# Editing a minibinder against a Strongyloidea C-type lectin domain

The starting design is a 77-residue minibinder that rests two helices against a C-type lectin domain-containing protein from Strongyloidea.

Target sequence: MGLIHYIITLIVASTALDSNCGRCPCSWKYFEVTDACYKRFERPRSFDDAESRCRVFGGHLTSIHSFMENDFIGKIAENGTFTNKTDRLTWIGLKRKQKSDQWTWTDGSPYGYNKWAGHPENKTQEKCAQMVSTFTKKHEIVFKGLWHDANCKSNATYFICKKKA

Starting binder sequence: QKKSQAYYENQAQEFLEKLLIKKYPKLPGKVIMNILQKAKAKGYFKGGKKPFNENHPAYKKVMAFIEEEIKKYEAAQ

Folding the sequences together gives this model.
Amino acid sequence: MGLIHYIITLIVASTALDSNCGRCPCSWKYFEVTDACYKRFERPRSFDDAESRCRVFGGHLTSIHSFMENDFIGKIAENGTFTNKTDRLTWIGLKRKQKSDQWTWTDGSPYGYNKWAGHPENKTQEKCAQMVSTFTKKHEIVFKGLWHDANCKSNATYFICKKKA
Amino acid sequence: QKKSQAYYENQAQEFLEKLLIKKYPKLPGKVIMNILQKAKAKGYFKGGKKPFNENHPAYKKVMAFIEEEIKKYEAAQ
């Protein structure tokens, strides 16, 4: 084996180690704006259980910092086949602790951008954020990608994990 | 219900994201977000309790900043 062949083999191996299906694991979706990988999971979980599952994969429940990111995540949350029910609730990584005014992302990134459907008012209880995936096709009202607050111990049908690419 | 300052800042960011994607289709989305983060840090999204659009009093000032940042990016390519 020549030195050139060895060098080519190392370059190919290094490229493969940097990407499994591009910049993300094959079952994850890449978003170039954030340079991050996202995956929706279709298992009913409480917020804390969903966050624990994302951490197993080296990530967190997704943070959202822009319209472009919210739109991308909303398309993932909408994914594919719909049932007759129009409300699909998806955990995102935003939590407000009991007796706090502050919403915080589980990944530690700063809270600023939001897409709340309404104004979350009850500050005495712990609350967690869900994205509403689809509600609007029959009425042509676009509710996809809006957030609402929920009891952190309730189950959401879906959750979305985010990790750096 | 009266809307907060944060509401109007978020609305301004979303409007500008949509505008810049449409007006500068060759700009990478990451570049658009970097420019808008600079604008937000300089306080350009703090502009009263009016929806941000082409008729907003701050529109020309905000767009002048954004266009200068785009020129800097393009000059560096």

Binder helix 1 supplies most of the interface. Its N10 lies against target Y113, Q13 hydrogen-bonds to the backbone of target H65, and E14 forms a salt bridge with target K115. Binder E14, E17, K18 and I21 gather around target F67 and M68, which sit in a helix. From binder helix 2, I32 and M33 also reach target M68.

All structures and effects described here come from computation, not experiment. Each design edits the current lead, the best sequence so far, and is compared with it.

## Design 1: I21R

I21R is expected to give a weaker binder. Arginine still touches target M68, as isoleucine does, but its charged tip probably suits that nonpolar neighbor less well. The starting design remains the current lead.

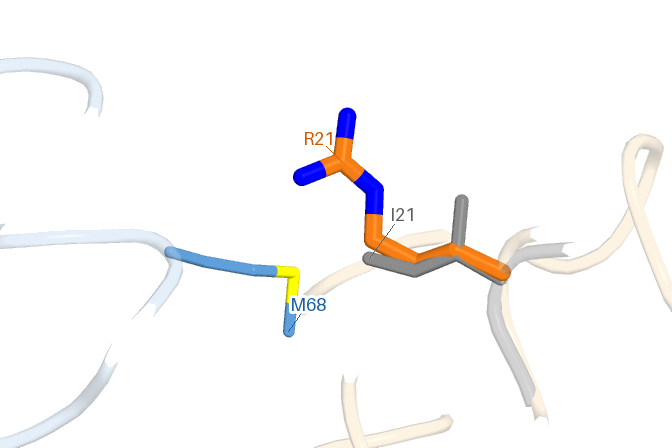
I21R beside target M68, with the old side chain in gray, the new one in orange and target residues in blue. Throughout, dashed lines are the polar contacts of just the one model drawn; the text goes by what most predictions agree on, which may be fewer bonds.

## Design 2: K30Y and M33F

With K30Y and M33F together, a far weaker binder is expected. In the current lead, K30 grazes target E32 and V33, while M33 rests against target S66 and M68. The variant cannot be placed reliably on the target. Rigid rings may crowd helix 2, but neither edit can be blamed individually, and both are dropped.

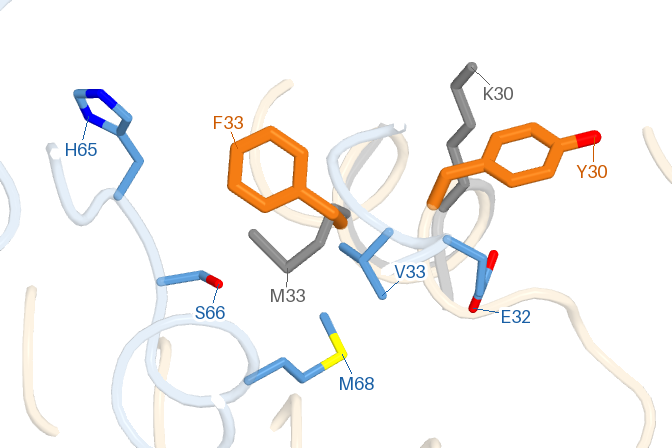
K30Y and M33F with target E32, V33, H65, S66 and M68.

## Design 3: K30F

K30F alone is expected to weaken binding. Phenylalanine settles against target V33, which lysine only brushes, so the added contact does not explain the result. Losing a positive charge near target E32 may matter. K30 stays.

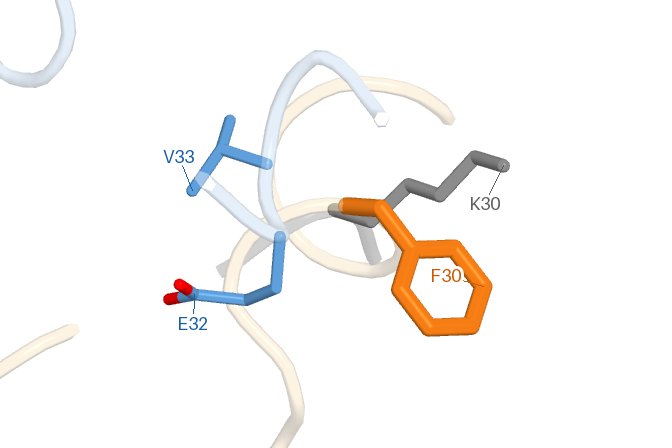
K30F near target E32 and V33.

## Design 4: I21V

The I21V variant is expected to be a weaker binder. Valine keeps the contact with target M68 but is one carbon smaller and probably covers less of it. Nonpolar character alone seems insufficient here, and the edit is discarded.

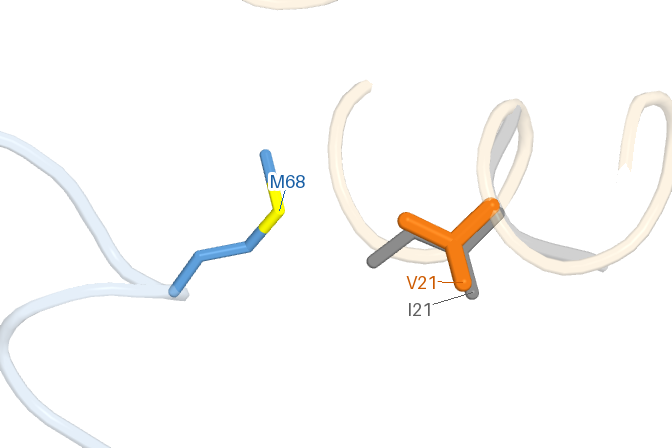
I21V next to target M68.

## Design 5: N10D

N10D is expected to make a far weaker binder. Asparagine lies against target Y113, whereas the aspartate variant has no dependable bound position. The side chains are nearly the same shape, which suggests that a negative charge is costly at this spot. The current lead is unchanged.

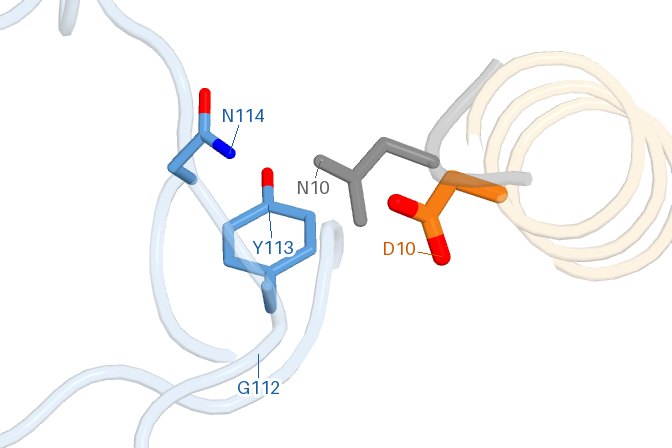
N10D with target G112, Y113 and N114.

## Design 6: K18Y

A much weaker binder is expected from K18Y. Lysine lies along target F67, presumably using its flexible hydrocarbon stem, but tyrosine makes no lasting contact with the target. Binder E14 gains contact and a hydrogen bond with target Y113, apparently without compensating. K18 is retained.

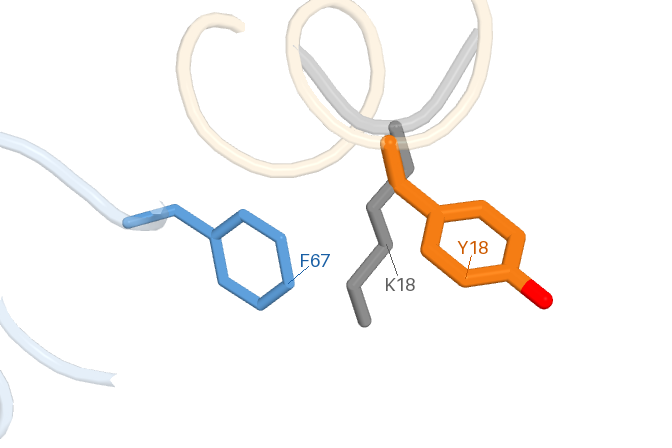
K18Y beside target F67.

## Design 7: M33L and G47F

M33L with G47F is expected to bind about as well as the current lead. Leucine preserves methionine's contacts with target S66 and M68 and adds target V33, which binder K30 now also meets. Position 47, in a binder loop, stays clear of the target with either residue. Leucine seems tolerated in this pairing, but neither edit is carried forward.

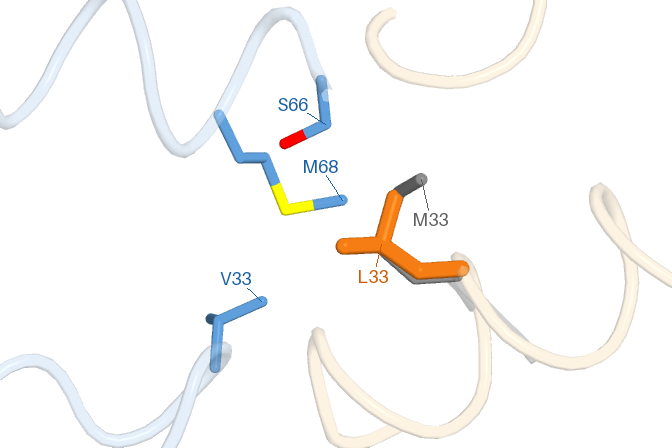
M33L among target V33, S66 and M68.

## Design 8: K3R and I21M

Together, K3R and I21M are expected to produce a stronger binder. In a binder loop, R3 touches and hydrogen-bonds to target H119, which K3 does not engage. M21 extends isoleucine's contact with target M68 to include target F67, plausibly because it is longer and more flexible. Either edit could account for the gain, and both enter the current lead.

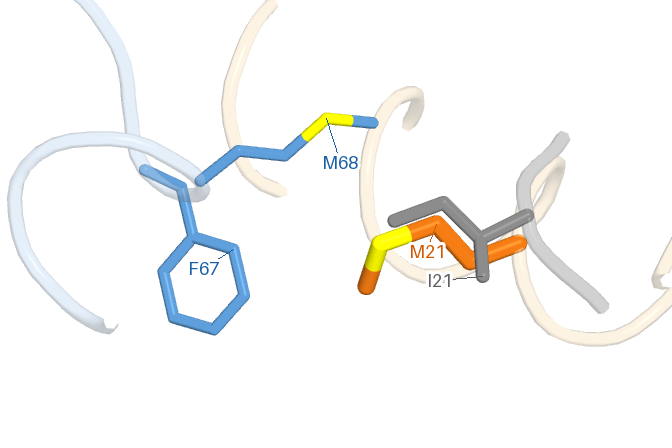
I21M with target F67 and M68.

## Design 9: M21R

For M21R, the expectation is a weaker binder. Arginine keeps target M68 but loses target F67. Elsewhere, binder R3 no longer rests against target H119, while binder K30 gains target V33. As in design 1, a charge appears ill suited to this nonpolar patch, so M21 stays.

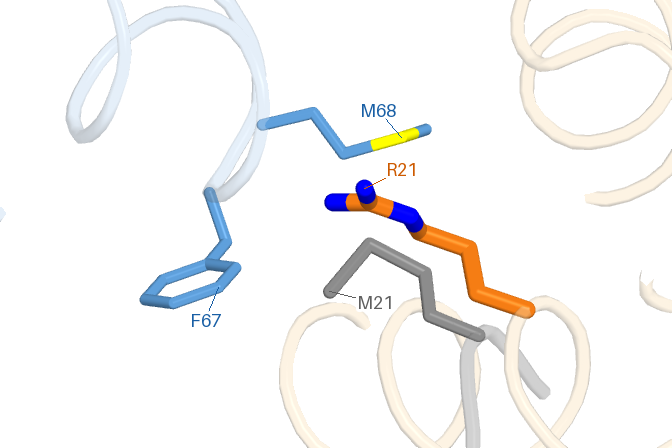
M21R facing target F67 and M68.

## Design 10: N10T

N10T is expected to yield a stronger binder. Threonine keeps asparagine's contact with target Y113 and adds a hydrogen bond to the backbone of target G112, although binder R3 loses its hold on target H119. A compact, uncharged side chain seems to fit this target loop, consistent with design 5. T10 joins the current lead.

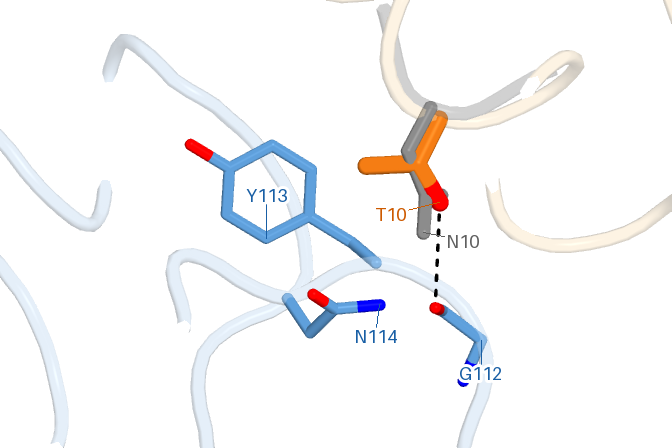
N10T alongside target G112, Y113 and N114.

## Design 11: E14D

With E14D, the design is expected to be a stronger binder. Both acids form a salt bridge with target K115 and a hydrogen bond with target Y113. The shorter aspartate leaves target F67 and nestles against Y113, perhaps holding these polar links with less flexibility. Binder T10 loses its hydrogen bond to target G112, so that bond looks dispensable. This design becomes the current lead.

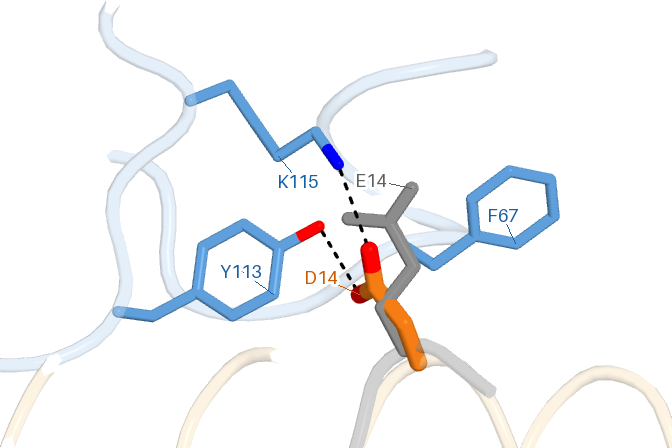
E14D with target F67, Y113 and K115.

## Design 12: E17R

E17R is expected to be a far weaker binder. Glutamate contacts target S66, F67 and M68 and hydrogen-bonds to the backbone of the last two. With arginine, no trustworthy complex emerges. Backbone NH groups near the start of a helix often welcome a carboxylate, a role arginine could not fill. E17 is kept.

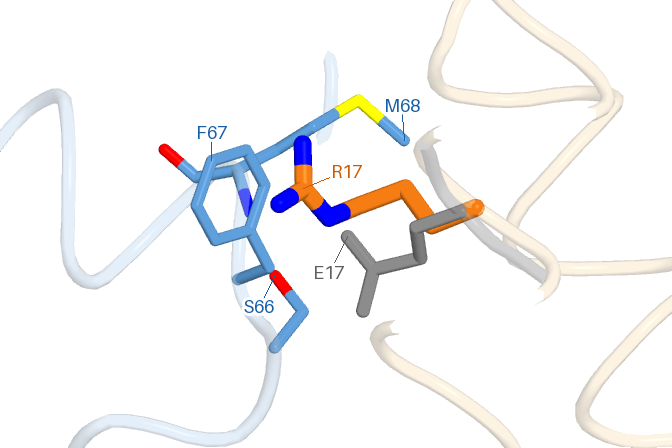
E17R laid onto the earlier design's pose, with target S66, F67 and M68.

## Design 13: R3K and D14E

Reverting with R3K and D14E gives what is expected to be a weaker binder. K3 loses arginine's faint contact with target H119. E14 retains the salt bridge and hydrogen bond but leans on target F67 and K115 instead of Y113. This agrees with design 11, though R3K may contribute. Neither reversal is adopted.

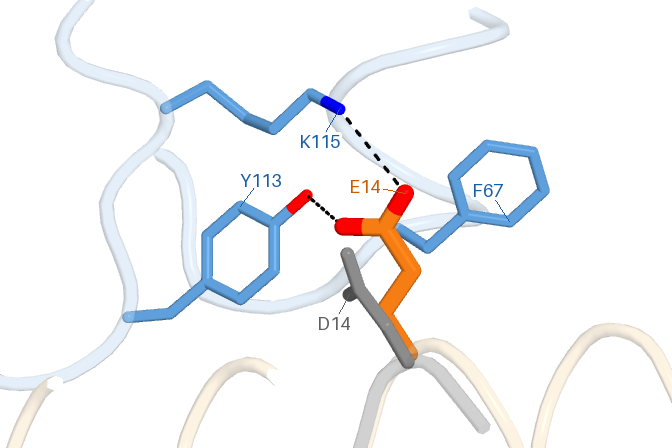
D14E near target F67, Y113 and K115.

## Design 14: D14V and K30M

The pair D14V and K30M is expected to weaken binding greatly, and its placement on the target is uncertain. Valine cannot reproduce aspartate's links to target K115 and Y113, while methionine removes the charge near target E32. The first loss seems more serious, but the effects are not separated. The current lead stands.

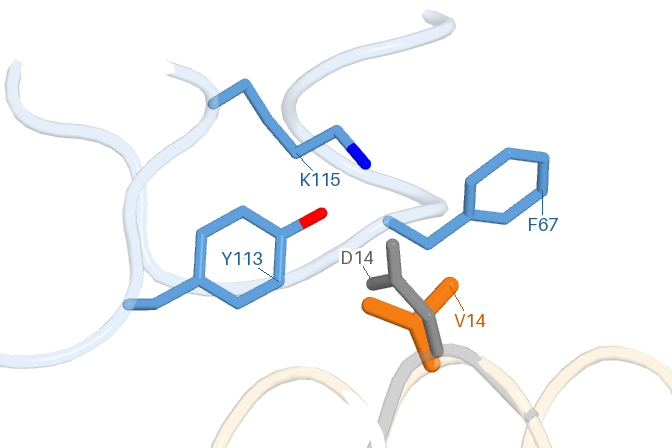
D14V laid onto the earlier design's pose, with target F67, Y113 and K115.

## Design 15: Q13E

From Q13E, a much weaker binder is expected. Glutamine hydrogen-bonds to the backbone of target H65, while the glutamate variant finds no convincing fit. If glutamine donates that bond to a carbonyl, a carboxylate could not replace it. Q13 remains.

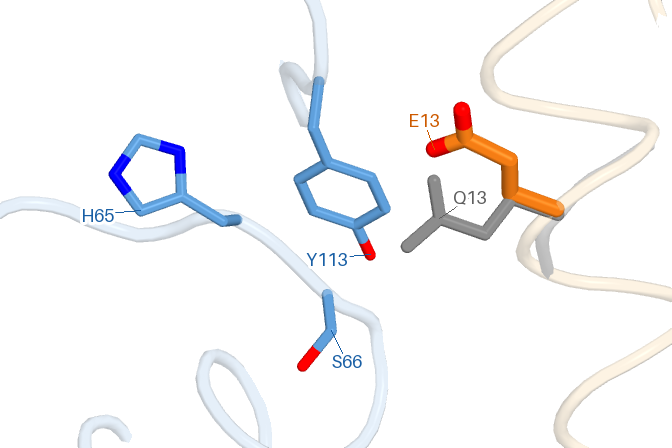
Q13E laid onto the earlier design's pose, with target H65, S66 and Y113.

## Design 16: D14E and K30F

Combining D14E and K30F is expected to give a far weaker binder. E14 keeps the salt bridge with target K115 but trades aspartate's contact and hydrogen bond with target Y113 for contact with target F67. F30 again meets target V33, which lysine only skims. Each residue is disfavored in an earlier single-edit comparison, so both may contribute. Both edits are dropped.

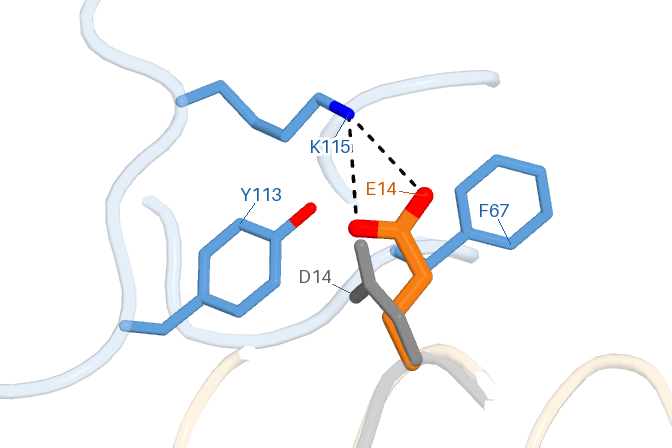
D14E beside target F67, Y113 and K115.

## The final design and the target's preferences

Design 11 is the best overall, carrying K3R, N10T, E14D and I21M. It is expected to be a far stronger binder than the start, and its interface is modelled with confidence.

Final binder sequence: QKRSQAYYETQAQDFLEKLLMKKYPKLPGKVIMNILQKAKAKGYFKGGKKPFNENHPAYKKVMAFIEEEIKKYEAAQ

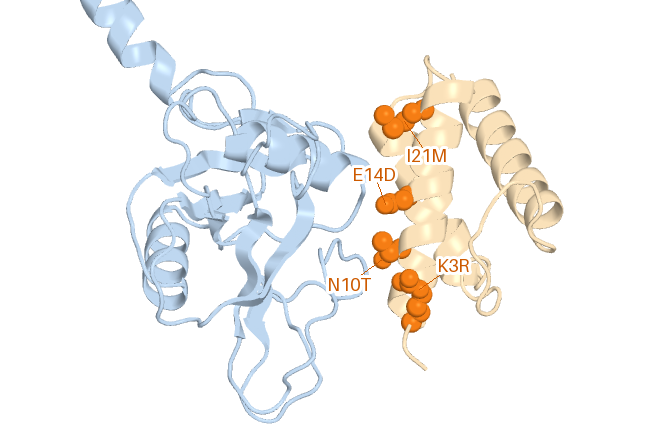
The final complex, with the target in pale blue, the binder in pale orange and side chains that differ from the start as orange spheres.

The predictions favor precise polar chemistry along binder helix 1. Position 10 suits a small, uncharged threonine against target Y113, and position 14 a short acid linking target Y113 and K115. Glutamine at 13 and glutamate at 17 engage the target backbone at H65 and at F67 and M68, respectively.

Around target F67 and M68, the predictions favor nonpolar surface: the stem of binder K18, a sizeable hydrophobic residue such as methionine at 21, and I32 and M33 from helix 2. Lysine is preferred at binder position 30, while the value of R3 remains unresolved.

The binder changes to avoid, on these predictions, are acids at 10 or 13, arginine at 17 or 21, valine at 21, tyrosine at 18 and phenylalanine at 30. Valine at 14 and phenylalanine at 33 are also suspect, though each appears only alongside another edit.